# A nanobody against a Fusobacteriales ribonuclease H

The starting design was a 123-residue nanobody set against the strands and a neighbouring helical face of ribonuclease H from Fusobacteriales. All structures and binding effects described here came from computation, with nothing measured in the laboratory. Numbering runs sequentially along each chain and follows no antibody scheme.

Target: MEEILIYTDGACANNQSKNNRGGYGAILIYKGKEKEIYGGYRNTTNNRMELKAVIEALKSLKRKDIPVKIFSDSAYVVNGITIWINGWIAKGSAKKNPDLWLELYNLKKSFKNISFHKVKGHNGDEYNEIADKLAVKGSDMYDLEEDVEDKNARF

Starting nanobody: QVQLQESGGGLVQAGGSLRLTCALSERNSNILRVGWFRQPPGKEREFVASLRWATGIAHYTDSVKGRFTISRDNAENTLYLQMNSLKTEDTAVYYCAAEVLDEGDLFLYRTYWGQGTQVTVSS

This is the structural model for those sequences.
């Protein structure tokens, strides 16, 4: 096992409400050792928290040369980075969440070997459950910062 | 640095119950997991139960499932092990432990151990 496995999830109670709360969670596994990451925001969305989970997990990695596999149950995240991203680059931005898509794309490029996958299998289900609970924990933290979107971000 | 102090051990008849307590000294440590291990007389230390600090997800060795419950109290920074339906083979020194992530290093853990508390189950 010479690769880093990362399971991510986002949560946002009352996704359509103003002043809502959301959280992101990730569990990173390497050579049998684990790392947990979580945090939270006010005034956010499920899709932003799903993206934030991947972004924060990747930002936590100092080594860029170890192969990385990202597992997410979000079709938005996985399809965005594996299918839609090239169209968005050609147009200059993603239509929704352009700031986070720009950040994720730049992070993706900084890694020598990185891939994105839908959550499958027994171990994927277990780690996805941990990531989900970390996201909920993040949304319940005190003094959450506001999720300030830069709608003008461009590639 | 996390310091751990166990209490609650003692002598109990088979079928009885005990509750072990572990006080943790640090509130803001990067704790990944906490747990209980035991060392039976003349044997190696073995895993009993663990709890993921952030999520509360618990895991147990097969021989204690359904009889032992691990839990925590966030307000008191305290870990518990409720031991029911005790058997003579549960006789051991029980240790609490905490795995703490080093903020400066990727995936580096340090494990801190308590001093142990004796549990003796008589027939």
């Amino acid at each position: 096992m010479e690769e880093i496995l990362i399971y991510t999830d986002g949560a946002c109670a009352n996704n359509q409400s103003k002043n809502n709360r959301g959280g992101y969670g990730a569990i990173l596994i390497y050579k049998g050792k684990e790392k947990e990451i979580y945090g939270g925001y006010r005034n956010t969305t499920n899709n932003r928290m799903e993206l934030k989970a991947v972004i924060e997990a990747l930002k936590s990695l100092k080594r860029k040369d170890i192969p990385v596999k990202i597992f997410s149950d979000s079709a938005y995240v996985v399809n965005g980075i594996t299918i839609w991203i090239n169209g968005w680059i050609a147009k200059g931005s993603a239509k929704k969440n352009p700031d986070l898509w720009l950040e994720l794309y730049n992070l993706k490029k900084s890694f020598k070997n990185i891939s994105f996958h839908k959550v499958k299998g027994h171990n994927g289900d277990e780690y996805n459950e941990i990531a989900d609970k970390l996201a909920v924990k993040g949304s319940d933290m005190y003094d959450l910062e506001e999720d300030v979107e830069d709608k003008n971000a461009r590639f | 640095q996390v310091q751990l102090q166990e209490s609650g051990g003692g002598l109990v008849q088979a079928g009885g119950s005990l509750r072990l307590t572990c006080a943790l000294s640090e509130r803001n440590s990067n704790i990944l997991r906490v747990g209980w291990f035991r060392q039976p007389p003349g044997k190696e230390r073995e895993f009993v139960a663990s709890l993921r600090w952030a999520t509360g997800i618990a895991h147990y060795t097969d021989s204690v499932k359904g009889r032992f419950t691990i839990s925590r109290d966030n307000a008191e920074n305290t870990l518990y092990l409720q031991m029911n339906s005790l058997k003579t083979e549960d006789t051991a020194v029980y240790y609490c432990a905490a795995e703490v992530l080093d903020e400066g290093d990727l995936f580096l853990y340090r494990t801190y151990w308590g001093q142990g508390t004796q549990v003796t189950v008589s027939s």

In CDR1, L32 lay against the target's E34 and E36, and R33 formed a salt bridge with E34. In CDR2, R52 paired with both glutamates, while T55 and I57 covered the target's helical I130, K133 and L134. From CDR3, F107 lay across the target's L28, Y30 and K33 to K35, flanked by L101, L106 and Y109.

Each round edited the best design so far, called the template, and was compared with it.

## Round 1: R33M/G104F/Y109F

With R33M/G104F/Y109F, predicted binding was sharply reduced, and no reliable pose emerged. Methionine could not reproduce R33's salt bridge to the target's E34. The binder's Y109, which had touched target K33 and E34 and hydrogen-bonded to the E34 backbone, lost its hydroxyl, while G104 had had no stable partner. The effects could not be separated.

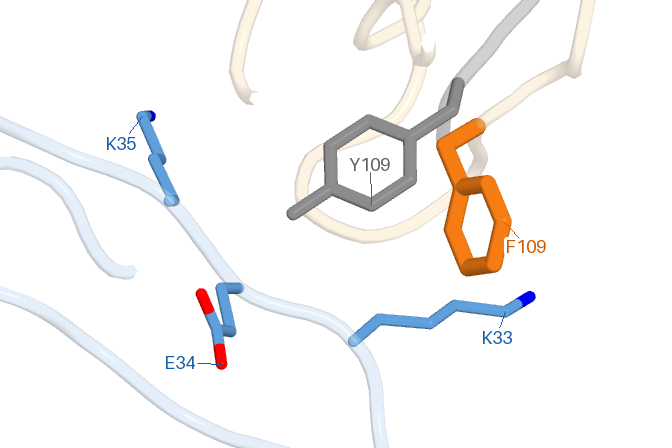
Y109F beside the target's K33, E34 and K35, with the old side chain gray, the new one orange and target residues blue. These views use one predicted model apiece and draw its polar contacts as dashes; the text counts only contacts that most of the models share.

## Round 2: G104D/F107W/Y109R

G104D/F107W/Y109R came out far behind in the prediction, without a trustworthy pose. It enlarged the binder's ring over target L28 and Y30, put a positive charge beside target K33, and replaced a flexible glycine. Crowding, repulsion or loop strain could each have contributed.

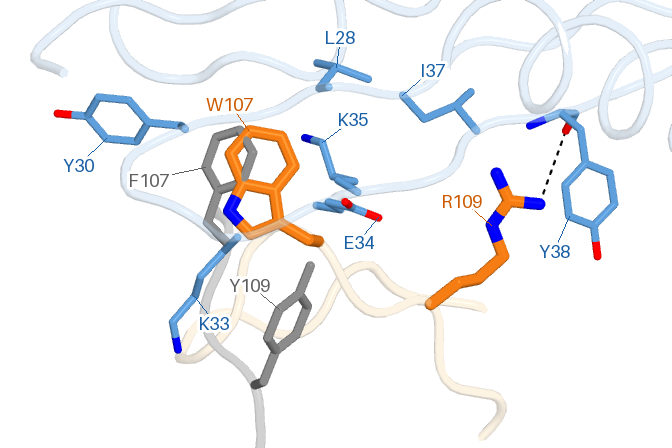
F107W and Y109R with the target's L28, Y30 and K33 to K35.

## Round 3: T55V/D105E/L108E

Predicted binding was improved by T55V/D105E/L108E, which became the template. V55 kept threonine's contacts with target K133 and L134, offering a methyl in place of a hydroxyl, which plausibly suited the leucine and the lysine's hydrocarbon stem. E105 grazed the target's K62 and R63, where aspartate had made no lasting contact, and position 108 remained free. The binder's L106 also reached target I66. No single edit could be credited.

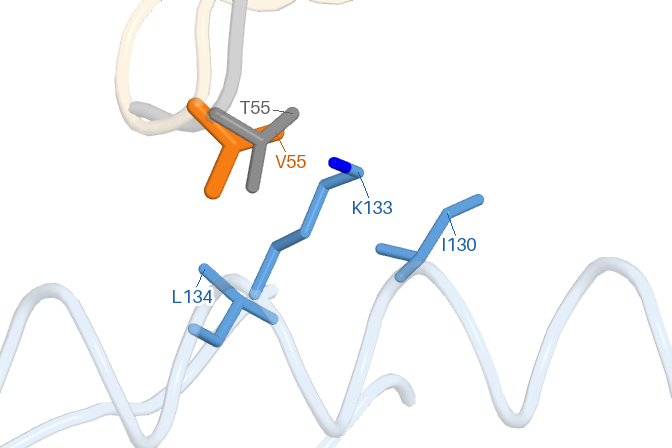
T55V against the target's I130, K133 and L134.

## Round 4: I57G/F107D/Y109R

The calculation strongly disfavored I57G/F107D/Y109R and found no dependable pose. The edits removed the side chain resting on target K133, put a carboxylate where F107 had covered target L28 and Y30, and replaced the tyrosine that hydrogen-bonded to the target's E34 and K35 backbone. Lost nonpolar packing was a likely cost.

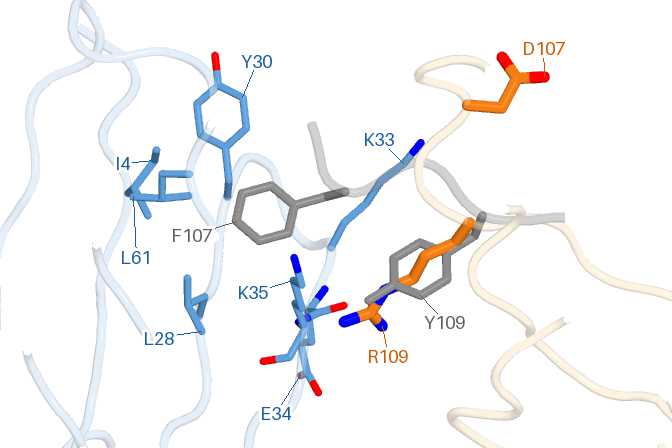
F107D and Y109R laid onto the template's pose, near target L28, Y30 and K33 to K35.

## Round 5: R33A/G104D/T111I

Predicted affinity was lower with R33A/G104D/T111I. Alanine gave up the salt bridge to target E34, and the binder's L106 lost target I66. D104 only brushed target K62, as glycine had, and position 111 stayed out of contact. The missing charge pair was a reasonable suspect, though it was not tested alone.

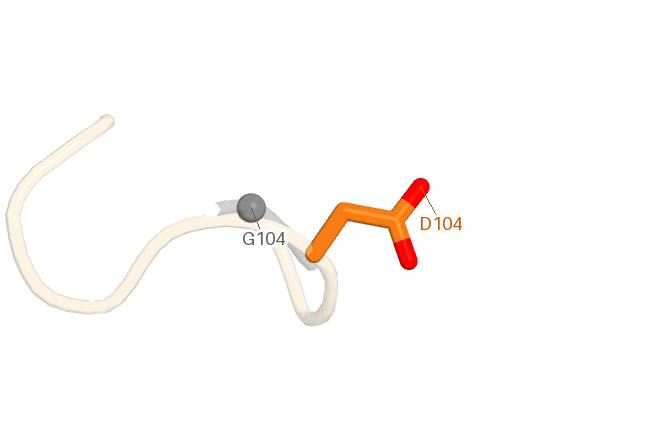
G104D, with no target residue close enough to be drawn.

## Round 6: F107D

F107D alone greatly reduced predicted binding. The nanobody took a different pose, in which D107 met the target's W84 and formed a salt bridge with K95. Phenylalanine had rested on target L28, Y30 and the lysines K33 and K35, so that patch apparently wanted a nonpolar cover more than a countercharge.

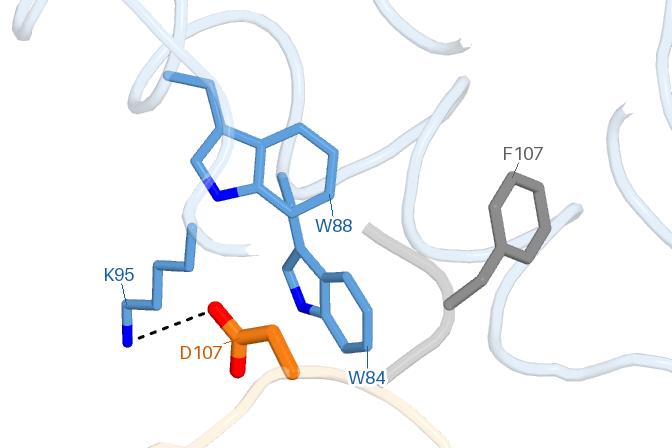
F107D near the target's W84, W88 and K95, with the old binder laid onto the new pose.

## Round 7: A54V/L101V/L106I

A54V/L101V/L106I came out ahead in the prediction and was carried forward. A54 had touched target K137 and made a backbone hydrogen bond to it; valine lacked that bond but reached Y38 and L134 as well, bridging strand and helix. V101 let go of target K35, and I106 kept leucine's contacts with target Y30, R63 and I66. The binder's F107 gained target I29, while Y109 lost its hold on E34. Broader packing at 54 was an attractive explanation, but the edits came together.

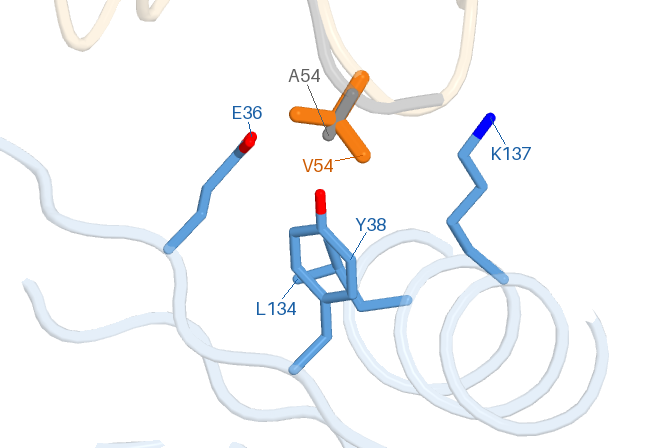
A54V among the target's E36, Y38, L134 and K137.

## Round 8: Y109W

Y109W left predicted binding essentially unchanged, and the template kept tyrosine. Both rings lay against target K33, so the larger one seemed to find nothing extra to hold.

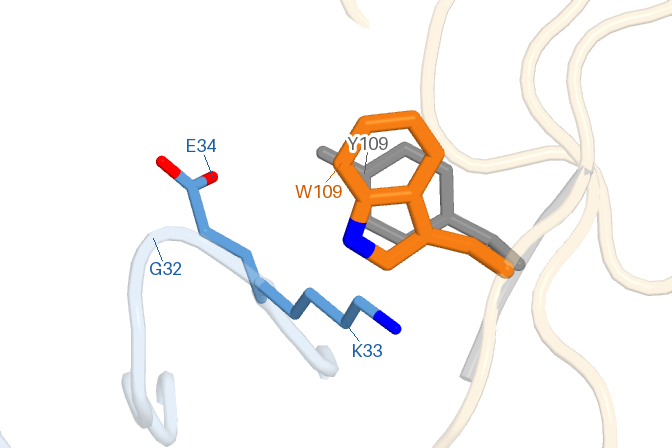
Y109W beside the target's G32, K33 and E34.

## Round 9: V54Y

Predicted affinity was much lower with V54Y. Tyrosine still touched the target's Y38 and K137 but lost L134. The space between strand and helix probably accommodated a compact side chain better than a long, rigid ring.

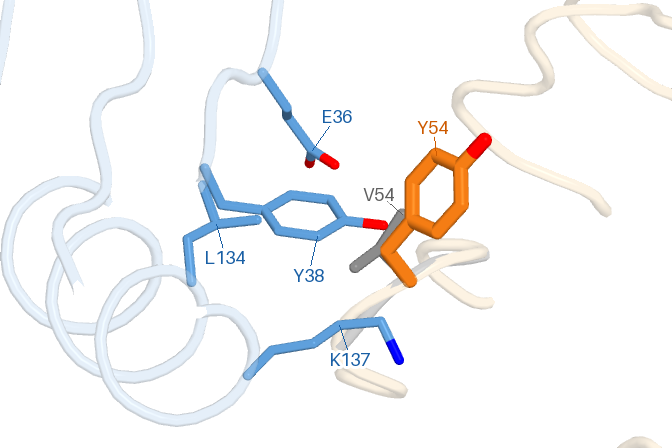
V54Y with the target's E36, Y38, L134 and K137.

## Round 10: I106L

The reversion I106L made no real difference to predicted binding and was not kept. Leucine held target Y30 and I66 but not R63, while the binder's F107 picked up target I4. Either isomer appeared adequate, suggesting that L106I had contributed little in round 7.

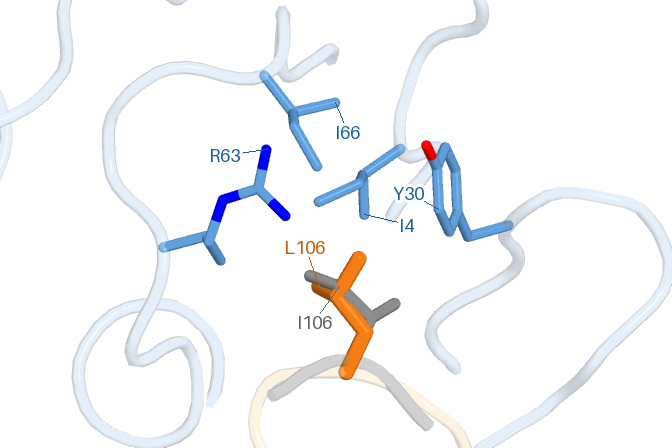
I106L near the target's I4, Y30, R63 and I66.

## Round 11: F107K

F107K was heavily disfavored by the calculation, which could not place the nanobody reliably. Phenylalanine had spanned the target's L28 to Y30 and K33 to K35. Lysine brought a positive charge to a patch already carrying lysines, but since aspartate had also fared badly, the likelier lesson was that neither charge could replace nonpolar packing.

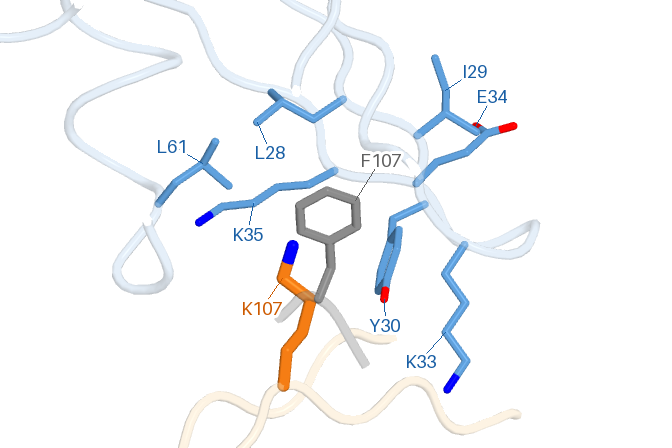
F107K laid onto the template's pose, by target L28 to Y30 and K33 to K35.

## Round 12: R33P/E105D/Y109N

R33P/E105D/Y109N fell far behind in the prediction and yielded no convincing pose. Proline removed the salt bridge to target E34 and may have distorted CDR1. Aspartate shortened the side chain that by now paired with target R63, and asparagine replaced the ring on target K33. Their individual costs remained unknown.

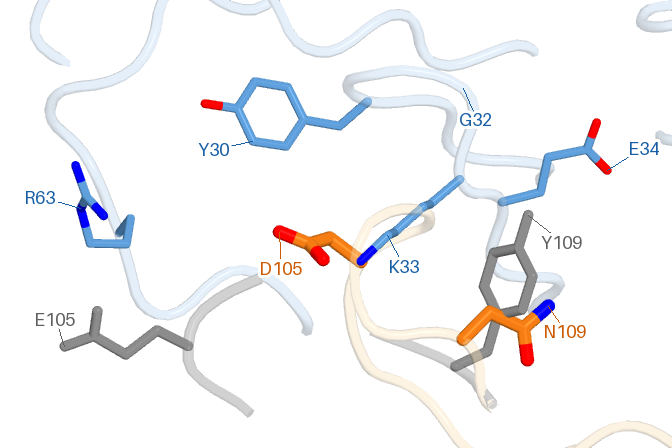
E105D and Y109N laid onto the template's pose, near target Y30, K33, E34 and R63.

## Round 13: F107I

Predicted binding held about level with F107I, and the template stayed as it was. Isoleucine reproduced the ring's contacts with target L28 to Y30 and K33 to K35. This suggested that the site needed hydrophobic bulk, with aromaticity optional.

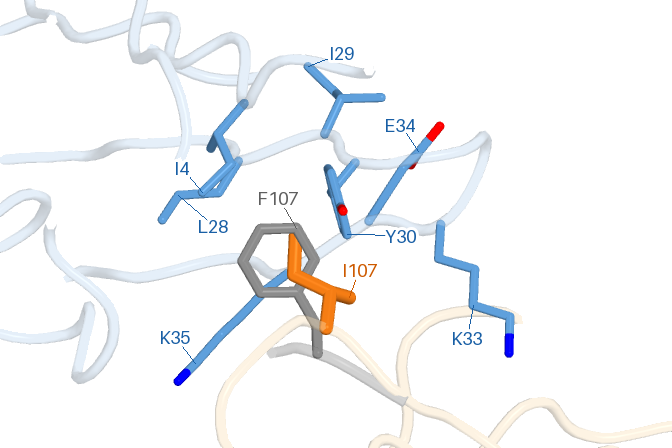
F107I over the target's L28 to Y30 and K33 to K35.

## Round 14: L32R

L32R reduced predicted binding. Arginine formed a salt bridge with target E34 but lost leucine's packing on E36, while the binder's Y109 regained its contact and hydrogen bond with E34. That glutamate already paired with the binder's R33 and R52, so another positive charge may have added too little to repay the lost packing.

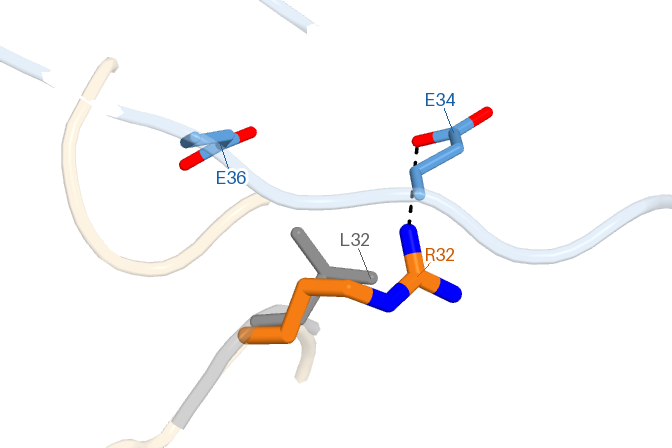
L32R beside the target's E34 and E36.

## Round 15: Y109V

Y109V was favored by the calculation and entered the template. Valine touched target K33, as tyrosine and tryptophan had. Elsewhere, the binder's E103 gained a salt bridge to target K35, and I106 lost target R63 and I66. The smaller residue may have let CDR3 settle differently, though its own contact did not explain the gain.

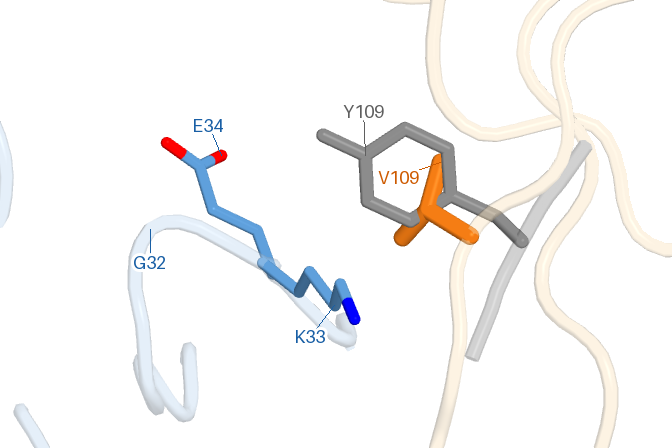
Y109V next to the target's G32, K33 and E34.

## Round 16: L32F/R33M/F107V

With L32F/R33M/F107V, predicted affinity was far lower and the pose unresolved. The edits put a ring where leucine had met target E34 and E36, removed R33's salt bridge, and shrank the side chain covering target L28 to Y30. Isoleucine's acceptability at 107 did not guarantee valine's, but any of these changes could have been responsible.

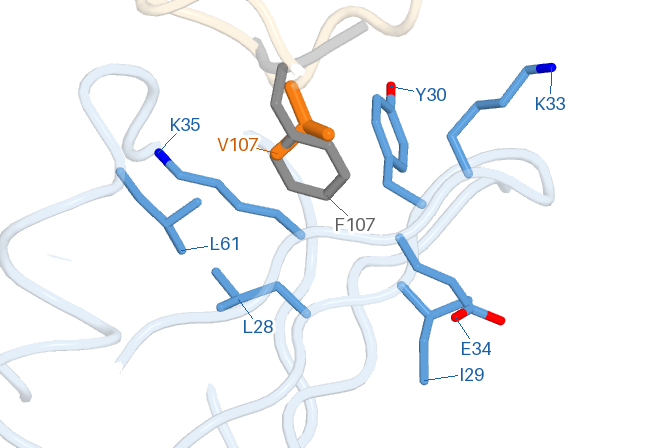
F107V with the target's L28 to Y30 and K33 to K35.

## Round 17: L32S/V55A/I57M

Predicted binding was greatly reduced by L32S/V55A/I57M. S32 traded packing on target E34 and E36 for a hydrogen bond to the E34 backbone. A55 left target K133 and L134 and made a backbone hydrogen bond to E36, while M57 added target E129 to I130 and K133. The binder's R52 lost target E36 and gained E126, and V54 now bonded to E36. CDR2 seemed to have shifted, with the new polar contacts failing to make up for lost packing.

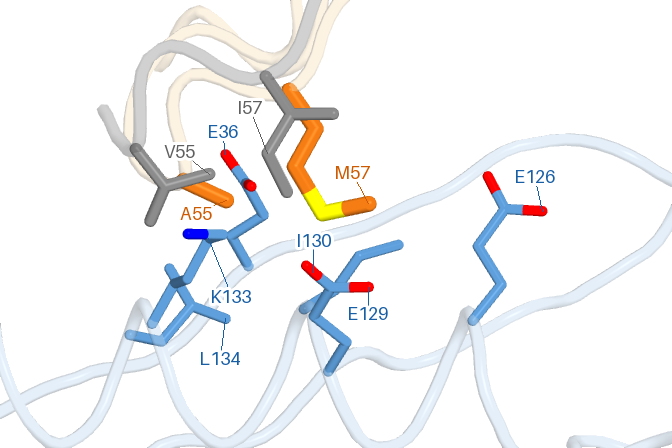
I57M and V55A near the target's E36, E129, I130, K133 and L134.

## The final design and what the target wants

The best design was that of round 15, carrying A54V/T55V/L101V/D105E/L106I/L108E/Y109V. It came out far ahead of the start in the prediction, with a confidently modelled interface.

Final nanobody: QVQLQESGGGLVQAGGSLRLTCALSERNSNILRVGWFRQPPGKEREFVASLRWVVGIAHYTDSVKGRFTISRDNAENTLYLQMNSLKTEDTAVYYCAAEVVDEGEIFEVRTYWGQGTQVTVSS

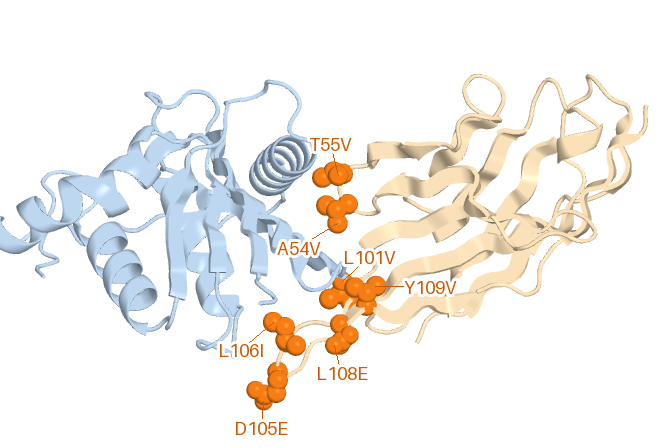
The final complex, with the target pale blue, the binder pale orange and side chains that differ from the start as orange spheres.

The predictions favored a substantial hydrophobic residue at binder position 107, phenylalanine or isoleucine, over target L28 to Y30 and K33 to K35. They favored compact valine at 54, against target Y38, L134 and K137, with V55 and I57 continuing the nonpolar cover along the helix. Position 109 did best as valine, and 106 accepted leucine or isoleucine.

Around this packing, the favored design kept L32 on the target's E34 and E36, with R33 pairing with E34 and R52 with both. The binder's E103 and E108 met target K35 and K33, and H59 hydrogen-bonded to target E126. These polar contacts were not tested singly, although every variant lacking R33 came out behind.

The calculations argued against either charge at 107, tyrosine at 54 and arginine at 32. Here, a new salt bridge or hydrogen bond was generally a poor predicted trade when it cost nonpolar packing.